The target is a ChsH2 C-terminal OB-fold domain-containing protein from Actinomycetes. Its site is a strand surface rich in aromatic residues, bordered by loops and a helix near the N-terminus.

Target sequence: MNVQPVARDTATAAFFAGTARGVFLLRRSARSGEIVPPSAVQDSVGNTDLDWVEASGRGRVVSWAFVPQRAADSDTPLELTIGVVELDEGPWWWTQLIDVDRDNIVEGLRVRAVFTKSGPAETDEYVPVFAPDEPLSAAASNTVSVAS

Starting binder, an 84-residue miniprotein: RYYYLIYHGLYLPPLRLEYDDDGNRLLYLRIRKGNEYVFYIDPDGYIVKVEKDDGTVTEIEDPRDEMDIYLDDDDNIVVVIYDN

In silico complex, binder last:
């Protein structure tokens, strides 16, 4: 997993308090009920009374890109996969995608948030990156069938 | 701080996705209550251009060159290309 150290500021502190406890926080307009990204200051029609809400951390891939990275300590090239995820609650999220083969990335791929420590320091925040969500059919290989 | 990678969606909320006549994906991003950027992503999935709403353009001549993409302290996208 290839993340960079992240520290919070006043505007981001609430979101990172959530990631530290394994929760993807979003904002919800009290007036409209619209779910908006954590960075939003208003909903789509200008309401500013936004509450923090716990989100599922699940979504689908909308788009992706590959970014070659400098491997300072290695001769082997490093390539990040980044993507745009449409969260189940509606907002889009720009993120790193992990545990995906480039041949398996398609629009609509189900993904879930994985909260990872962005660096070794105690003050380094946890950040969400997204991995393929375990489909129900894959989990069913370990699940007792419903009795009739 | 100014080595912050763009894949941390808190700072780079995506706005919309469009396509140009060359098959590039145009990904529009806004950094907080600030500048809009367009990332041009070629059909192979590589970033070939980053354009700011003030008209500033960073062309990525070899999109398979190693690069880093950061936010600086003023929430500007900075692209560093490592070529040789």
């Amino acid at each position: 997993m290839n993340v960079q150290p992240v520290a919070r500021d006043t505007a981001t502190a609430a979101f990172f308090a959530g990631t530290a406890r394994g929760v993807f926080l979003l904002r919800r307009s009290a007036r409209s009920g619209e779910i908006v990204p954590p960075s939003a200051v208003q909903d789509s029609v200008g309401n500013t009374d936004l509450d923090w809400v716990e989100a599922s951390g699940r979504g689908r891939v909308v788009s992706w890109a590959f970014v070659p990275q400098r491997a300072a300590d290695s001769d082997t090239p490093l390539e990040l996969t980044i993507g745009v995820v449409e969260l189940d609650e509606g907002p889009w999220w720009w993120t790193q995608l992990i545990d995906v083969d480039r041949d398996n990335i398609v629009e609509g791929l189900r993904v879930r948030a994985v909260f990872t420590k962005s660096g070794p320091a105690e003050t380094d925040e946890y950040v969400p990156v997204f991995a393929p969500d375990e489909p129900l059919s894959a989990a069913a290989s370990n699940t007792v069938s419903v009795a009739s | 701080r100014y080595y912050y990678l763009i894949y941390h969606g808190l700072y780079l909320p995506p706005l919309r996705l469009e396509y140009d006549d060359d098959g590039n994906r145009l990904l529009y991003l806004r950094i907080r209550k600030g500048n809009e950027y367009v990332f041009y992503i070629d059909p192979d999935g590589y970033i070939v251009k980053v354009e700011k709403d003030d008209g500033t353009v960073t062309e990525i001549e070899d999109p398979r060159d190693e690069m880093d993409i950061y936010l600086d302290d003023d929430d500007n996208i900075v692209v560093v290309i490592y070529d040789n």

All structures and outcomes here are computed predictions, without laboratory measurement. Each candidate carries mutations in the binder and is compared with the parent sequence, the best design up to that point.

If the binder takes on Y4P, its engagement with the target will likely be enhanced. Tyr4, in the binder's first strand, has no stable target contact, and proline only grazes target Gln4. Elsewhere, binder Leu10 gains target Ser39 and binder Leu12 gains target Trp94. Proline restricts the backbone and may help position the following loop. Y4P enters the parent sequence.

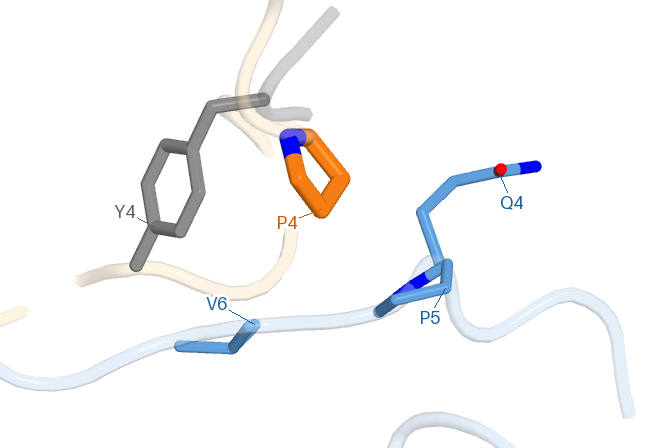
Y4P beside target Gln4, Pro5 and Val6, with the old side chain gray, the new one orange and target residues blue. In every panel, a dashed line is a polar contact in that particular model; a bond that most other predictions lack is treated as absent in the text.

Relative to the parent sequence, P14E, Y46L and E66I together leave the predicted association about the same. Glu14 loses proline's packing against target Val84 and Trp92 to Trp94. Leu46 keeps target Phe66 and Pro68 but lacks tyrosine's hydrogen bonds to Glu79 and Arg102. Ile66 trades a salt bridge with target Arg70 for contact with Val67. The binder shifts, and new contacts, including a backbone hydrogen bond from its Tyr7 to target Gln96, may compensate. The mutations are not kept.

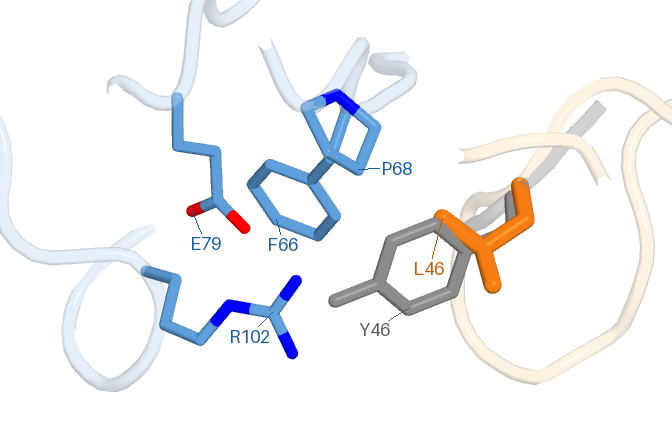
Y46L with target Phe66, Pro68, Glu79 and Arg102.

When G9Q is introduced, predicted binding declines. Gly9, in a binder loop, lightly touches target Trp93 and Trp94. Glutamine rests against Trp94, but neighbouring binder Leu10 loses target Pro38 and Ser39. In this sequence, the added side chain may displace the loop.

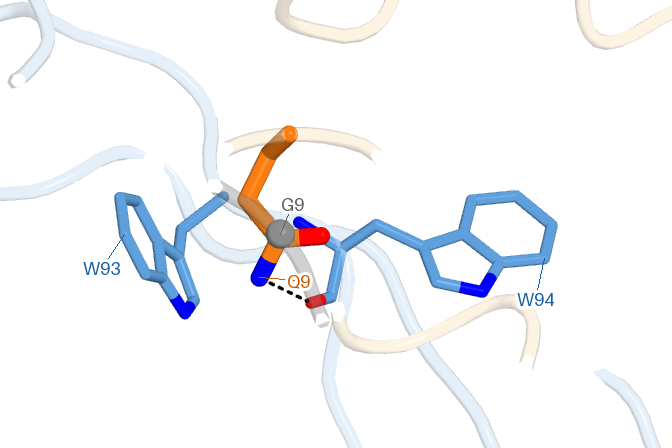
G9Q with target Trp93 and Trp94.

R64W is predicted to make the binder bind far worse. Both arginine and tryptophan at this loop position barely reach target Pro68, so the contacts do not explain the size of the loss.

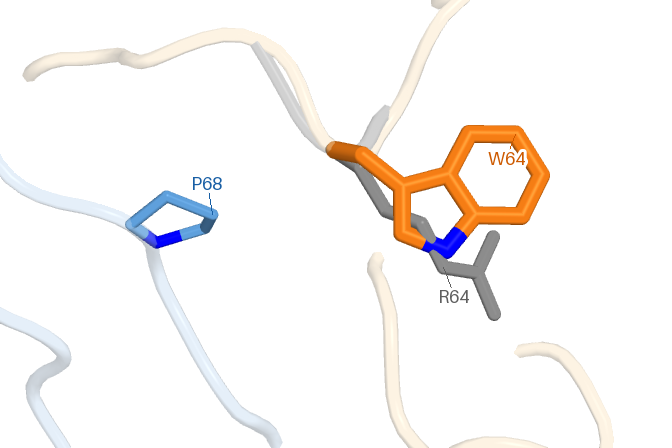
R64W near target Pro68.

After H8Y, the predicted affinity is about the same. Binder loop residue His8 lies against target Phe16, whereas tyrosine lies against Val6, plausibly an even exchange. Binder Leu10 again loses target Ser39, suggesting that this contact alone matters little. The parent sequence is unchanged.

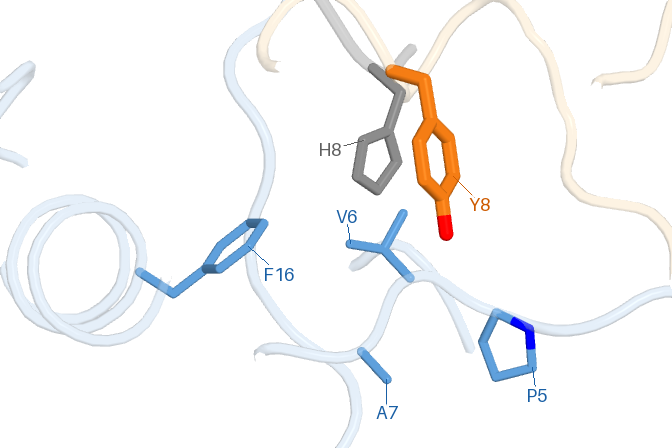
H8Y with target Pro5, Val6, Ala7 and Phe16.

If the binder takes on L5Y, its engagement will likely be impaired. Leu5, in the binder loop, only brushes target Trp94. Tyrosine reaches target Leu80, Thr95 and Gln96, but the binder shifts, so the larger ring may be accommodated at the expense of the overall fit.

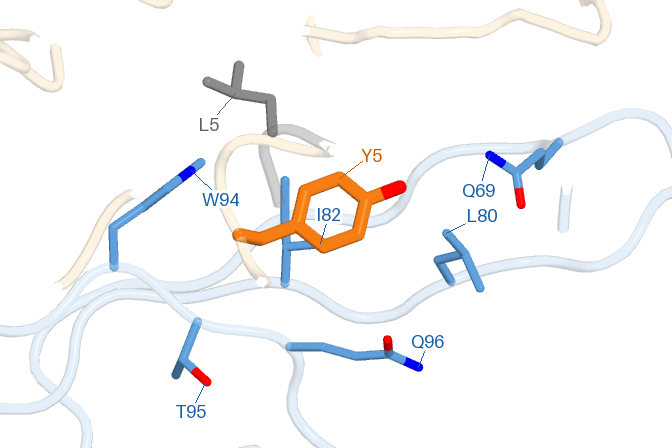
L5Y with target Leu80, Ile82, Trp94, Thr95 and Gln96, the old binder laid onto the new pose.

Relative to the parent sequence, Y11E weakens the predicted association. Binder loop residue Tyr11 packs against Thr12 of the target helix; glutamate finds no lasting partner, and the pose moves. Losing the ring and placing a negative charge near target Asp9 may both contribute.

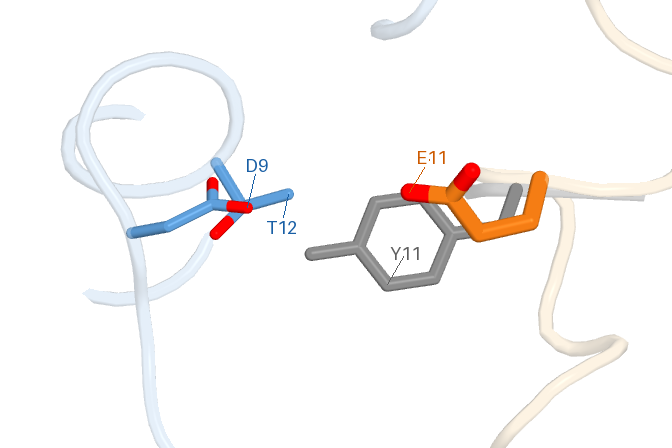
Y11E near target Asp9 and Thr12.

When E66H is introduced, predicted binding declines sharply. Binder loop residue Glu66 contacts target Gln69 and forms a salt bridge with Arg70. Histidine touches both and adds Pro68, but loses the bridge. Charge pairing may matter, although the earlier combination containing E66I lost it without a net penalty, so it is probably not the whole explanation.

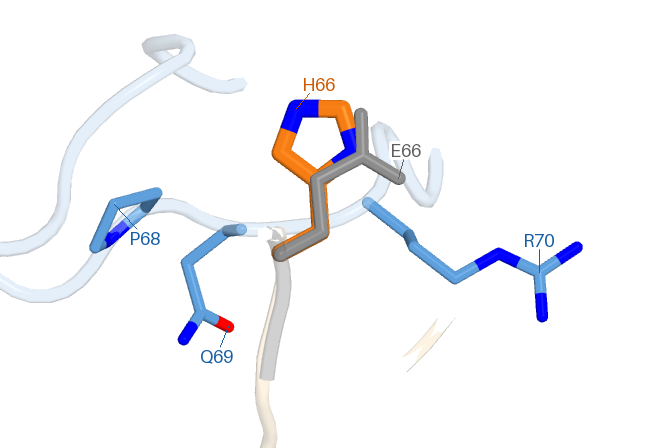
E66H with target Pro68, Gln69 and Arg70.

Y7P is predicted to make the binder bind worse. Tyr7 reaches from the binder loop to target Leu80, while proline contacts Thr95 instead. Proline removes both the aromatic ring and a backbone hydrogen-bond donor, and its rigidity may suit this part of the loop poorly.

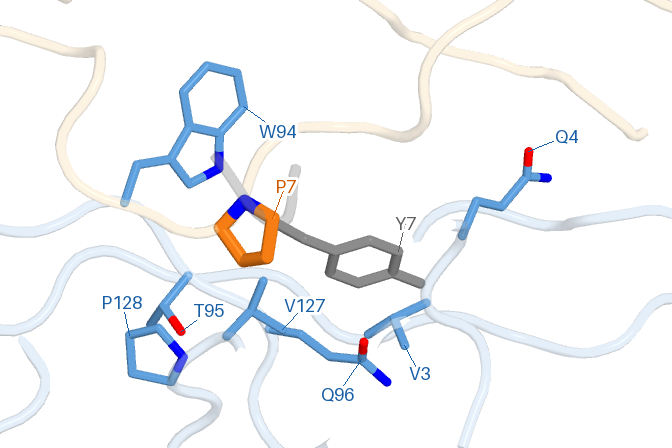
Y7P with target Val3, Gln4, Trp94, Thr95 and Gln96.

After R32A, the predicted affinity is lower. Binder loop residue Arg32 forms a salt bridge with target Asp9, and alanine makes no persistent contact. This suggests that a long, positive side chain is useful beside the acidic residue.

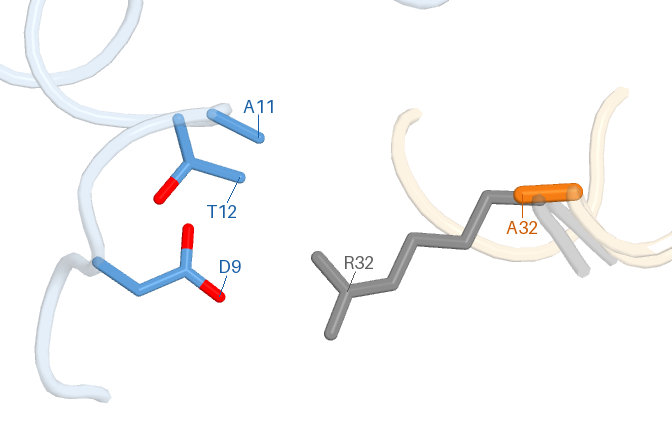
R32A near target Asp9, Ala11 and Thr12.

If the binder takes on L29A, its engagement will likely be impaired. Both residues contact target Trp94 from the binder's third strand, but with alanine the pose shifts and binder Leu10 loses target Phe15, Pro38 and Ser39. Leucine's bulk may hold the binder at a suitable distance from the tryptophan.

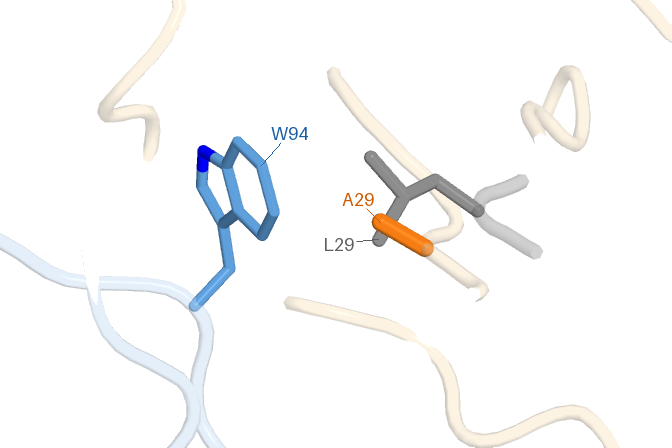
L29A against target Trp94.

Relative to the parent sequence, L17M, L27E and Y46D together greatly weaken the predicted association. Met17 exchanges target Trp92 for Val62. Glu27 gives up nonpolar packing on target Val84 and Trp94 for a hydrogen bond to Ser63. Asp46 forms a salt bridge with target Arg102, but loses Phe66 and Pro68 and sits near the like-charged Glu79. The pose also shifts. Lost hydrophobic packing and repulsion are plausible causes, though no mutation is isolated.

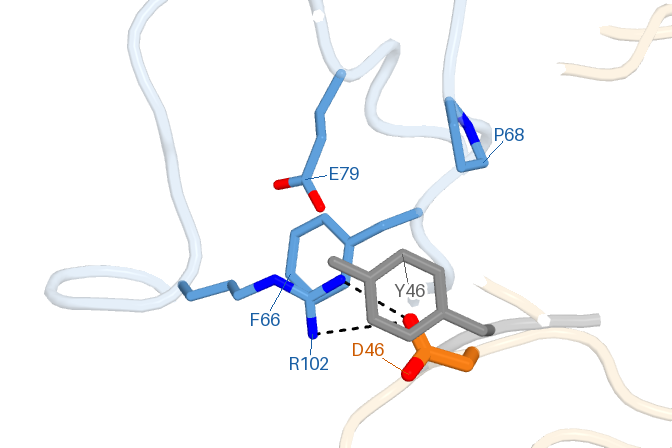
Y46D with target Phe66, Pro68, Glu79 and Arg102.

When L10A is introduced, predicted binding falls steeply. Binder Leu10 fills a largely hydrophobic pocket lined by target Thr12, Phe15, Phe16, Pro38, Ser39 and Trp93. Alanine reaches only Phe15 and Trp93, probably leaving much of the pocket empty.

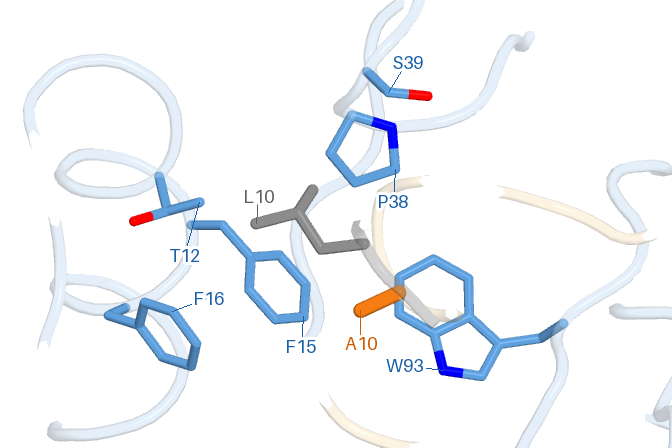
L10A with target Thr12, Phe15, Phe16, Pro38, Ser39 and Trp93.

Together, H8Y, L10P and R25A are predicted to make the binder bind far worse. The complex cannot be modelled reliably, so new contacts are unknown. H8Y was tolerated alone, pointing to the other changes or the combination: L10P replaces the pocket-filling leucine, and R25A removes the side chain that hydrogen-bonds to target Ser63 and the Trp64 backbone.

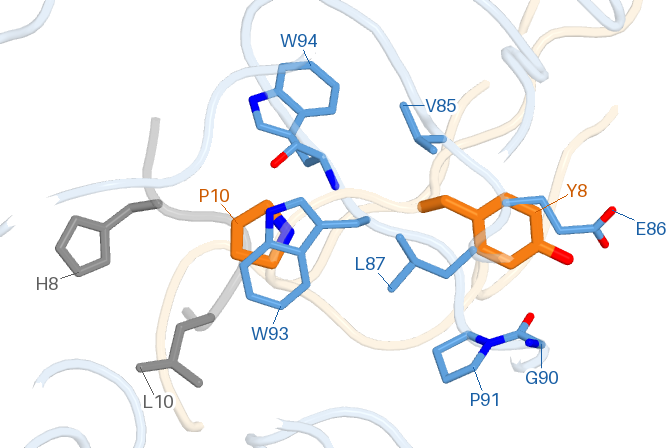
L10P and H8Y, with the variant laid onto the earlier design's pose and target Val85, Glu86, Leu87, Trp93 and Trp94 among the residues drawn.

After P4E, L10R and Y82V, the predicted affinity is much lower, and the binder's placement is again uncertain. In the parent sequence, Pro4 grazes target Gln4, Leu10 occupies the pocket, and Tyr82 lies against target Arg70. A charged arginine should suit the hydrophobic pocket poorly, but the three effects cannot be separated.

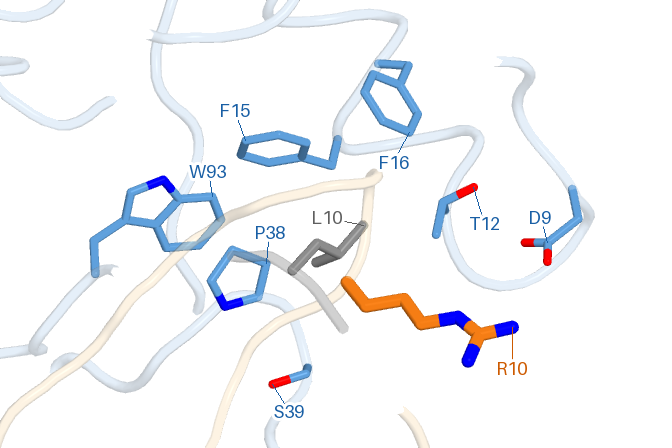
L10R with target Thr12, Phe15, Phe16, Pro38 and Trp93, the variant laid onto the earlier design's pose.

If the binder takes on H8Y, G9Q and P13R, its engagement will likely be enhanced. Tyr8 leaves histidine's contact with target Phe16 and skims Trp94. Gln9, replacing a glycine that made only light contact, packs against target Trp93, Trp94 and Pro128 and hydrogen-bonds to the backbones of the last two. Arg13 lies against target Pro37, where proline only brushed Ser39. Alone, H8Y was neutral and G9Q unfavorable, while P13R was not tried. The combination may let the loop seat glutamine differently, but no single mutation can be credited. All three are carried forward.

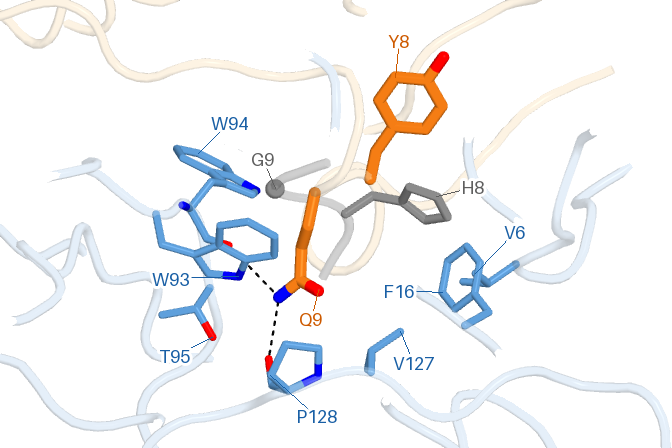
G9Q and H8Y with target Val6, Phe16, Trp93, Trp94 and Pro128.

The best design overall carries Y4P, H8Y, G9Q and P13R. Its interface is modelled with confidence, and it is predicted to bind far better than the starting design.

Final sequence: RYYPLIYYQLYLRPLRLEYDDDGNRLLYLRIRKGNEYVFYIDPDGYIVKVEKDDGTVTEIEDPRDEMDIYLDDDDNIVVVIYDN

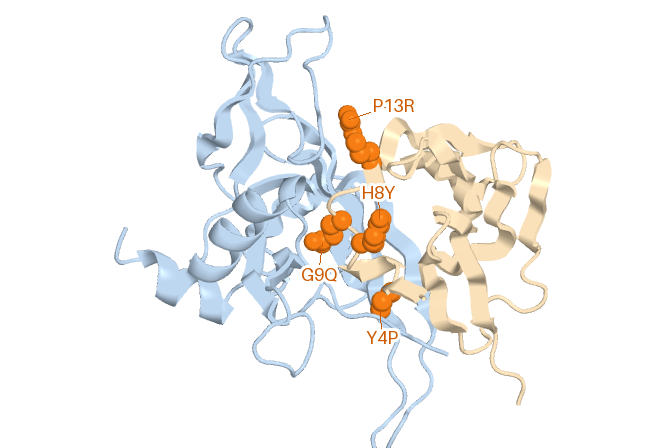
The final complex, with the target pale blue, the binder pale orange and side chains that differ from the start as orange spheres.

For this target, the predictions favor a leucine-sized hydrophobic residue at binder position 10, in the pocket by target Phe15 and Phe16, and leucine at 29 against target Trp94. They favor aromatic residues at binder positions 7 and 11, a positive charge at 32 near target Asp9, arginine over tryptophan at 64, and glutamate over histidine at 66 beside target Arg70. Proline is favored at 4, and glutamine at 9 in the company of Tyr8 and Arg13. Binder Arg25, Leu27 and Tyr46 supply hydrogen bonds and nonpolar packing along the target's strands, though they were changed only in combinations. The predictions argue against shrinking the leucines at 10 and 29, placing tyrosine at 5 or proline at 7, and introducing acidic side chains near target Asp9 or, less certainly, Glu79 and the hydrophobic surface around Val84 and Trp94.